Target, a glutaredoxin family protein from Gammaproteobacteria: MAAAALQLFSRRGCHLCEDFERALQAWLEVHAPGLALEVIDIDGDEDLRKRYNADVPLLMLGDRLVLQYFFESDRMAQVVRQHV

Starting design, a 71-residue minibinder: PLNLEANSPAGMDALFYYFNEALFKLKRRGAGEEDIQRIIELYKAISRAYREGEDIRELVRELIELIERVL

Backbone model:
């Protein structure tokens, strides 16, 4: 059984990205502590930079776009409910 | 100083951090959702144009002017 994990595409030195990650981690700790989160620094991979440069912070679950730029708890709750 | 009009990978990186910091500040200041959405849409248009090899100079100028007006 393969469980999809949340992937947060991010860059260092990006205040919006840092805010998003902080809010996301806090939300997950309270509402879905068992749901895995992988934070991916796109600067570490040229293909990721080319693909996601304009889109971060970008939160994906598998191929599904969850949120972009700003964290929003209602959408997170909706997606987690449908996934689990 | 940033070269925000450079049609190059380095220029697009500079534009990313400029855009990102602008959004961060605007959200903290409670800027209207319409203004934030317009800025996002314009930035994404620039990104599309850059990937397609189109001239981005006018769009970048528009983005900077919009941000300065709102911020």

The binder's first helix lies along target residues R11 to L16 and forms salt bridges with the target's R11 and R49. Its second helix meets the target's A54 and Q68, and both helices touch the target's aromatic pair, Y69 and F70. All structures and outcomes here are computed predictions, not measurements. Each variant is compared with the baseline, the best design so far.

## Variant 1

With the binder swaps F16→N, Y17→N and F19→L, predicted affinity falls sharply. The original rings cover the target's R11, G13, C14, V56 and Y69. Shedding so much aromatic surface may be costly, but no reliable pose emerges to confirm this.

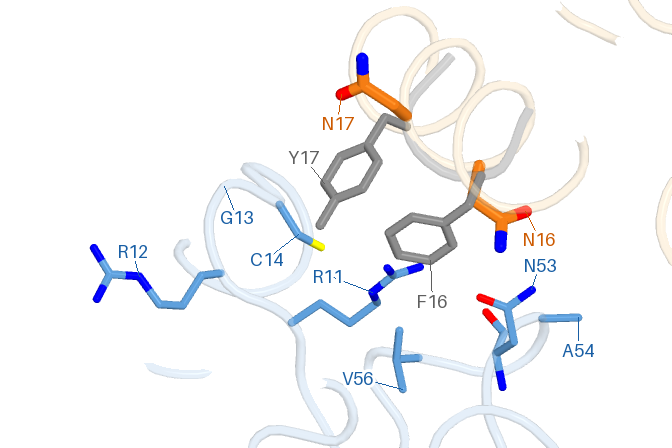
F16→N and Y17→N overlaid on the baseline pose near target R11, G13 and C14, with old side chains gray, new ones orange and target residues blue. Dashes in these pictures mark polar contacts in a single prediction; the description keeps to bonds found in a majority of the models.

## Variant 2

F24→S, K27→L and K44→L give a design predicted to bind far more weakly. Small S24 only grazes the target's H15, L16 and D19, and L44 cannot keep lysine's hydrogen bond to target Q68. L27 still meets target F70, so the other swaps seem likelier causes.

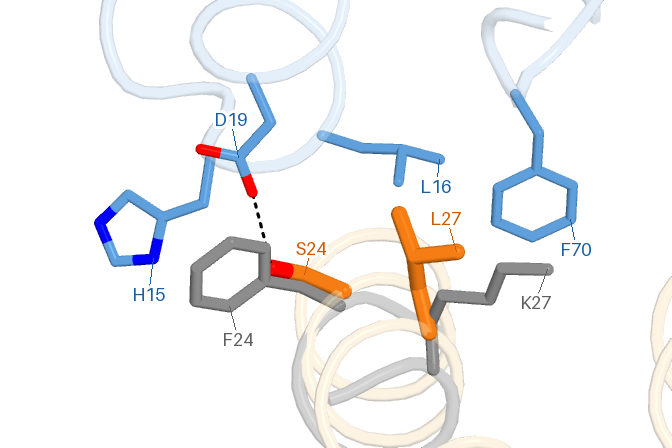
F24→S and K27→L beside target H15, L16, D19 and F70.

## Variant 3

Combining D13→I, F19→M and K44→N puts the design far behind in the prediction. Its placement is uncertain, but uncharged isoleucine cannot replace D13's salt bridges to target R11 and R49, and asparagine may be too short to reach target Q68.

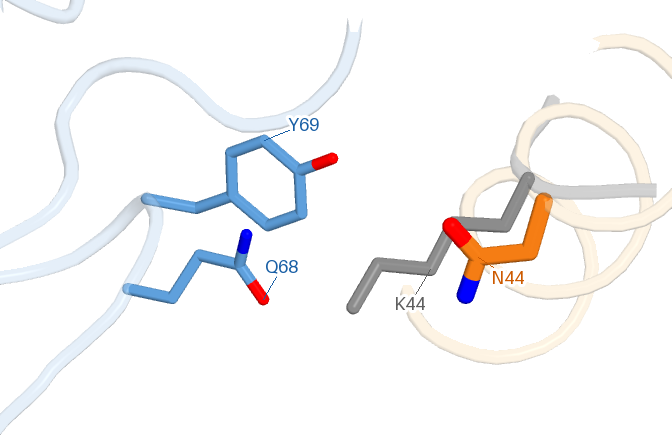
K44→N overlaid on the baseline pose near target Q68 and Y69.

## Variant 4

After L23→M and I40→D, the design is predicted to bind much worse. In the baseline, L23 touches target L16 and F70, while I40 rests against target Y69. Burying a charge there could be expensive, though the new contacts cannot be determined.

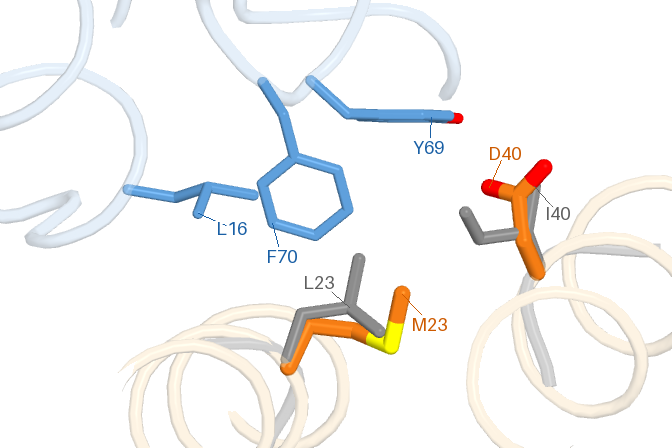
L23→M and I40→D overlaid on the baseline pose near target L16, Y69 and F70.

## Variant 5

F19→Y, L23→Y and K27→H lower predicted affinity steeply. The original residues sit against the target's L16, Y69 and F70. Tyrosines may bring too much bulk or polarity to this hydrophobic patch, although the modelled arrangement is unreliable.

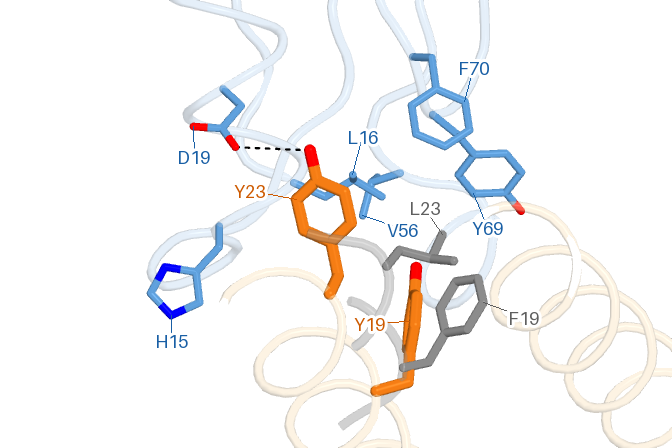
L23→Y and F19→Y near target L16, Y69 and F70.

## Variant 6

The variant carrying F19→L and R51→S is predicted to bind worse. Leucine loses F19's contact with target Y69, while binder position 51 has no stable contact before or after. The lost packing may contribute, but the two swaps cannot be separated.

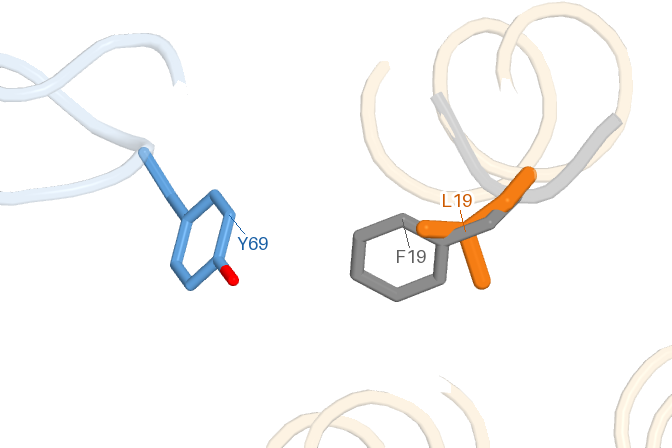
F19→L beside target Y69.

## Variant 7

With D13→G, F16→I and I36→G, predicted affinity falls. The glycines give up the salt bridges to target R11 and R49 and a contact with target F70. I16 touches the target's N53 and A54 instead of R11, C14 and V56. Losses also spread to unchanged residues: binder Y17 loses its hold on target R12 and G13, and binder N20 its packing against target L16.

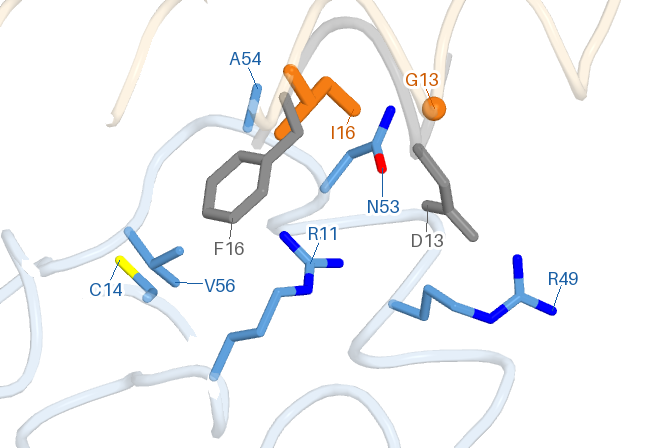
F16→I and D13→G among target R11, R49, N53 and A54.

## Variant 8

Pairing F16→N with E65→S yields a design predicted to bind more tightly, and both swaps enter the baseline. Where phenylalanine lay against the target's R11, C14 and V56, asparagine hydrogen-bonds to target R11 and the backbone of target N53. Binder D13 also gains a hydrogen bond to N53.

This polar network is the likely explanation, since binder position 65 has no stable target contact, though neither swap is tested alone. Variant 1 also contains F16→N, a reminder that companion swaps can mask a promising one.

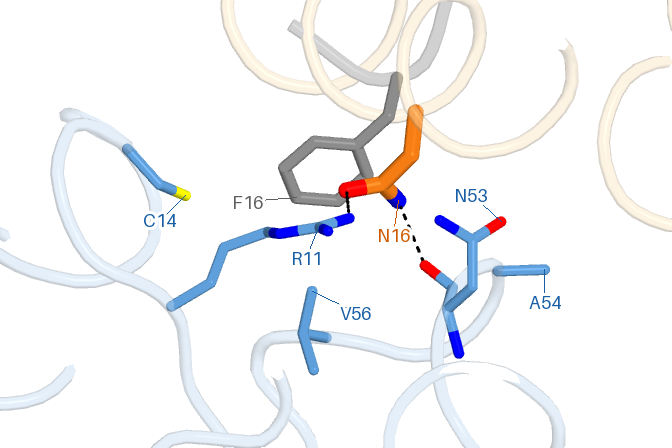
F16→N among target R11, C14, N53 and V56.

## Variant 9

Y17→W, L23→Q and F24→K come out far behind in the prediction. No dependable pose results. Tryptophan may disturb Y17's hydrogen bonds to target R11 and R12, while the other swaps put polar groups where hydrophobic ones covered target L16.

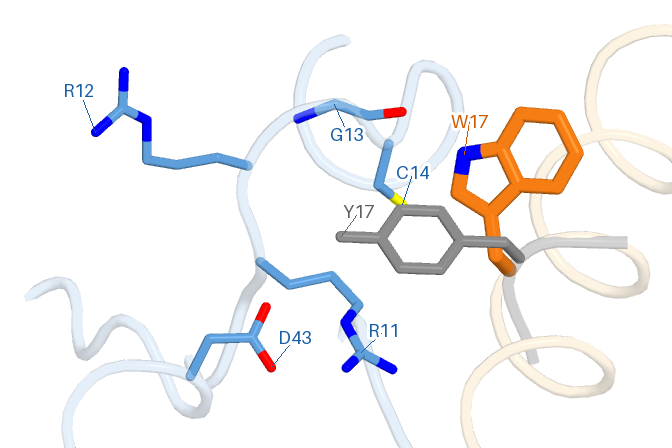
Y17→W overlaid on the baseline pose near target R11, R12 and G13.

## Variant 10

With F19→L and K27→P, the design is predicted to bind far more weakly. The replaced residues touch target Y69 and F70. Proline lacks the backbone NH that helices rely on and may distort the first helix, though the pose is too uncertain to tell.

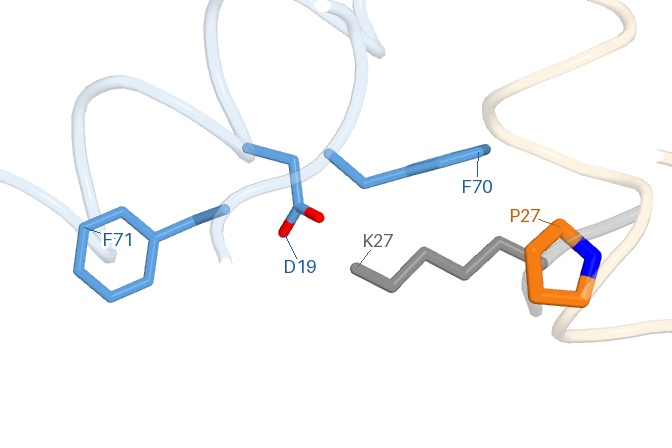
K27→P overlaid on the baseline pose near target D19 and F70.

## Variant 11

Y17→F, K27→R and S47→F bring a large drop in predicted affinity. Phenylalanine lacks the hydroxyl that Y17 probably uses to bond with target R11 and R12, and a ring at binder position 47 could crowd target A54. Without a trustworthy pose, both ideas remain tentative.

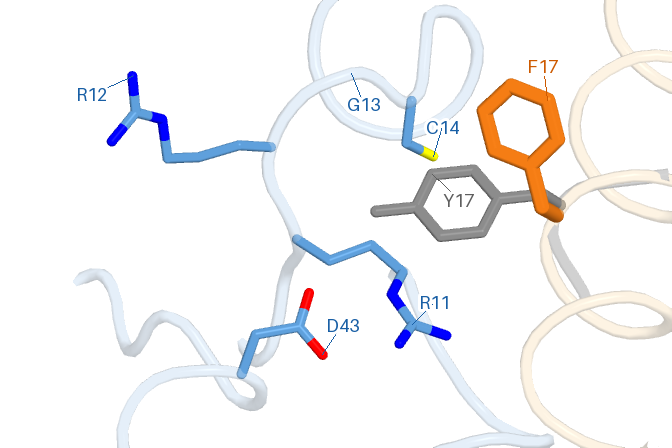
Y17→F overlaid on the baseline pose near target R11, R12 and G13.

## Variant 12

A design with D13→K and F19→M is predicted to bind much worse. Its contacts are unresolved, but the charge reversal plausibly turns attraction to target R11 and R49 into repulsion. Methionine also removes the ring beside target Y69.

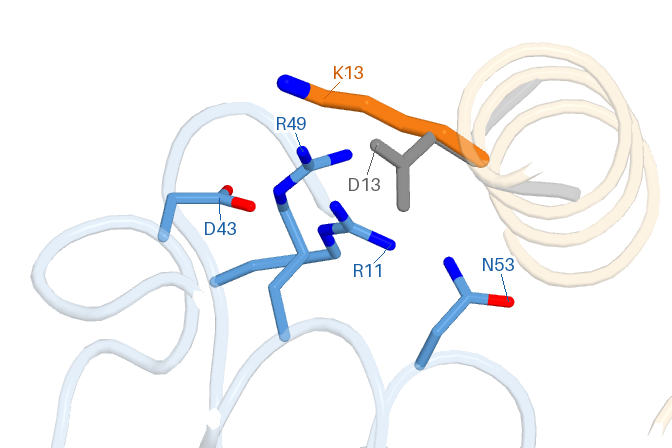
D13→K overlaid on the baseline pose near target R11, R49 and N53.

## Variant 13

N16→Y and E21→R send predicted affinity sharply down. Tyrosine finds a hydrogen bond to the backbone of target V56 but gives up those to target R11 and N53. Arginine merely brushes target H15, which glutamate hydrogen-bonded. Binder D13 also loses its bond to N53, and binder N20 its contact with target C14, so the losses apparently outweigh the gain.

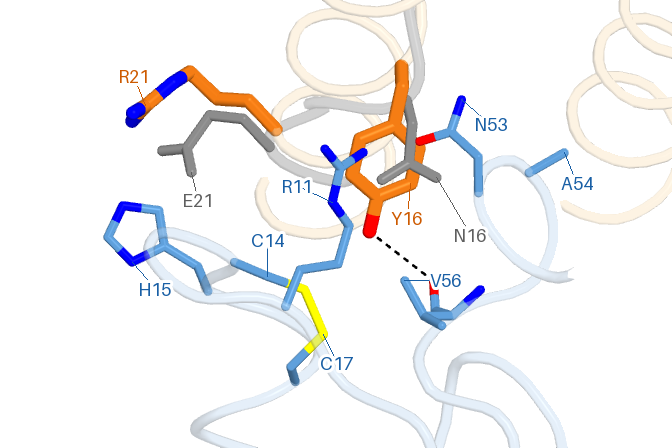
N16→Y and E21→R among target R11, H15, N53 and V56.

## Variant 14

F19→N, K25→R and R51→L come out ahead in the prediction, and all three join the baseline. The contacts do not explain why: none of the new residues steadily touches the target, and F19's packing against target Y69 disappears. That ring is evidently dispensable in this setting.

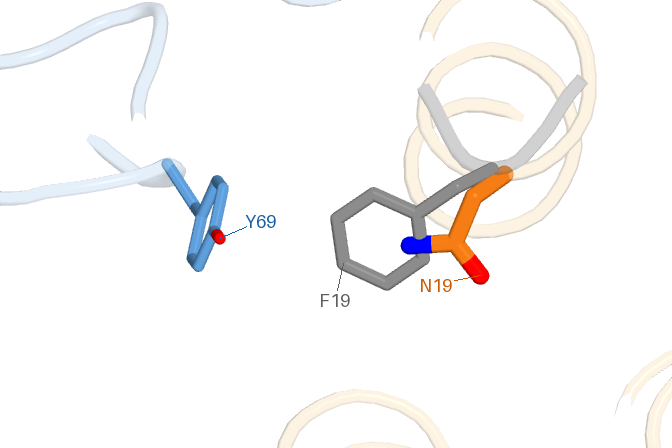
F19→N beside target Y69.

## Variant 15

With N19→F, K44→R and E58→D, predicted affinity rises, making this the baseline. Restored F19 meets target Y69 again. R44 trades lysine's hydrogen bond to target Q68 for a salt bridge with target D55 and a hydrogen bond to Y69, as arginine's broad charged tip can serve several partners. Either change could help, while D58 makes no lasting contact with the target.

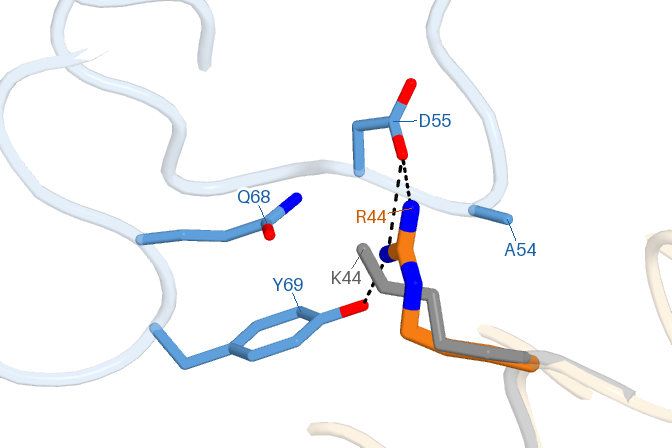
K44→R among target D55, Q68 and Y69.

## Variant 16

M12→F, E21→K and F24→Q leave the design predicted to bind far more weakly. In the baseline, M12's backbone bonds to target N53, E21 bonds to target H15, and F24 covers target H15, L16 and D19. Disruption around H15 is a plausible cause, but the new pose is doubtful.

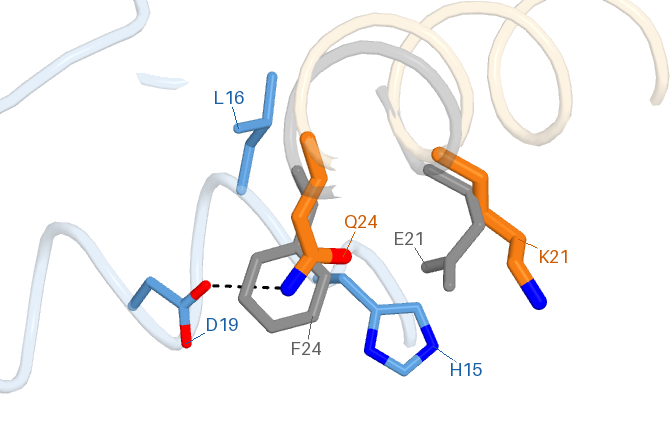
F24→Q and E21→K near target H15, L16 and D19.

## Variant 17

After D13→E, E21→F and K27→F, predicted affinity falls steeply. E13 keeps its charge yet loses the salt bridges to target R11 and R49 and sits near the target's negative D43, suggesting that length matters too. F21 touches target H15 without a hydrogen bond, and F27 still meets target F70. Binder Y17 also loses contact with target C14, and binder N20 its bond to target V56.

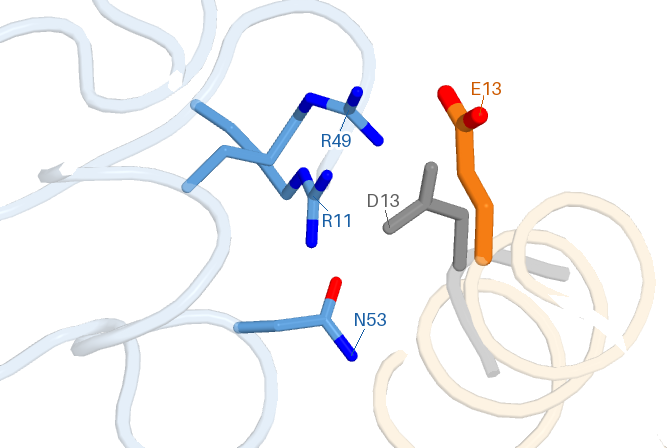
D13→E near target R11, R49 and N53.

## Variant 18

The swaps N20→S, L23→E and Y43→T land far behind in the prediction. No clear pose forms. Serine may not reach the backbone of target V56, glutamate brings charge toward target L16, Y69 and F70, and threonine offers target A54 less surface.

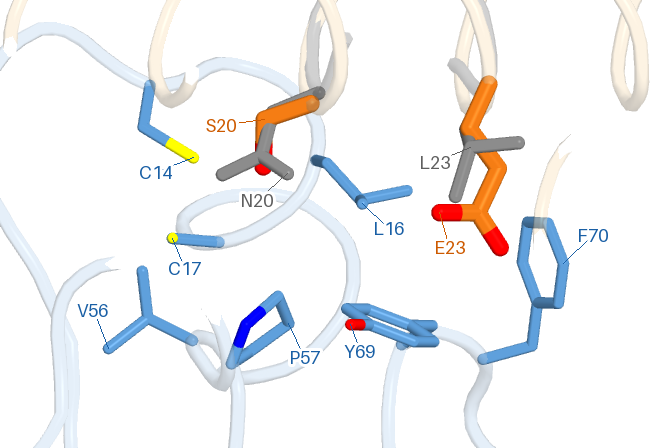
N20→S and L23→E overlaid on the baseline pose near target C14, L16, V56 and Y69.

## Variant 19

With N16→T, Y17→N and I40→W, the design is predicted to bind much worse. Shorter side chains may miss the hydrogen bonds to target R11, R12 and N53, and tryptophan may crowd target Y69. The binder's placement is too uncertain to distinguish these possibilities.

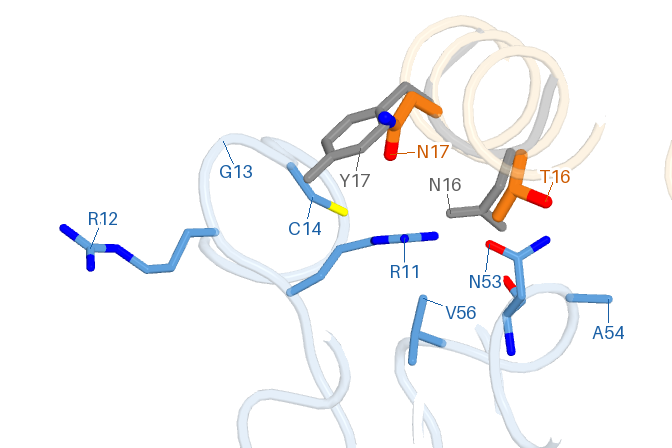
N16→T and Y17→N overlaid on the baseline pose near target R11, R12 and N53.

## What the predictions favor

The best design is variant 15, predicted to bind far better than the start. It carries F16→N, K25→R, K44→R, R51→L, E58→D and E65→S.

Final sequence: PLNLEANSPAGMDALNYYFNEALFRLKRRGAGEEDIQRIIELYRAISRAYLEGEDIRDLVRELISLIERVL

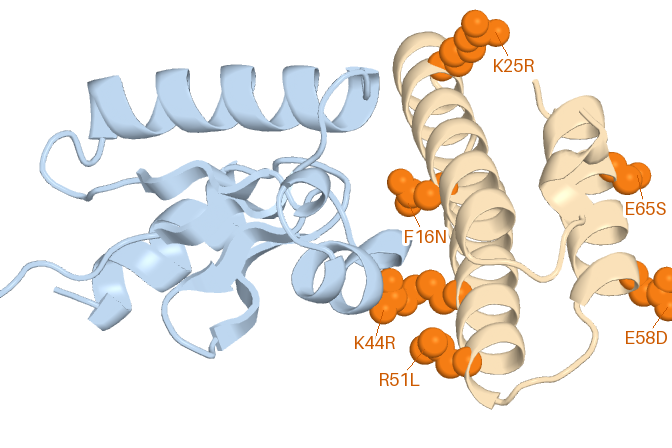
The final complex, with the target pale blue, the binder pale orange and side chains that differ from the start as orange spheres.

Around the target's R11, R49 and N53, the predictions favor closely fitted polar groups: a short acid at binder position 13 and asparagine at 16. Binder Y17 and N20 combine packing with hydrogen bonds to the target's backbone, E21 pairs with target H15, and R44 engages target D55 and Y69.

Against the target's L16, Y69 and F70, they favor hydrophobic side chains such as binder L23, F24, I36 and I40, supported by K27. Binder F19 adds packing but appears optional.

Because every variant combines swaps, individual preferences remain inferences. With that limit, the predictions argue against removing, reversing or lengthening the acid at binder position 13, replacing Y17 or E21, putting polar residues at 23, 24 or 40, and introducing proline at 27 in the first helix.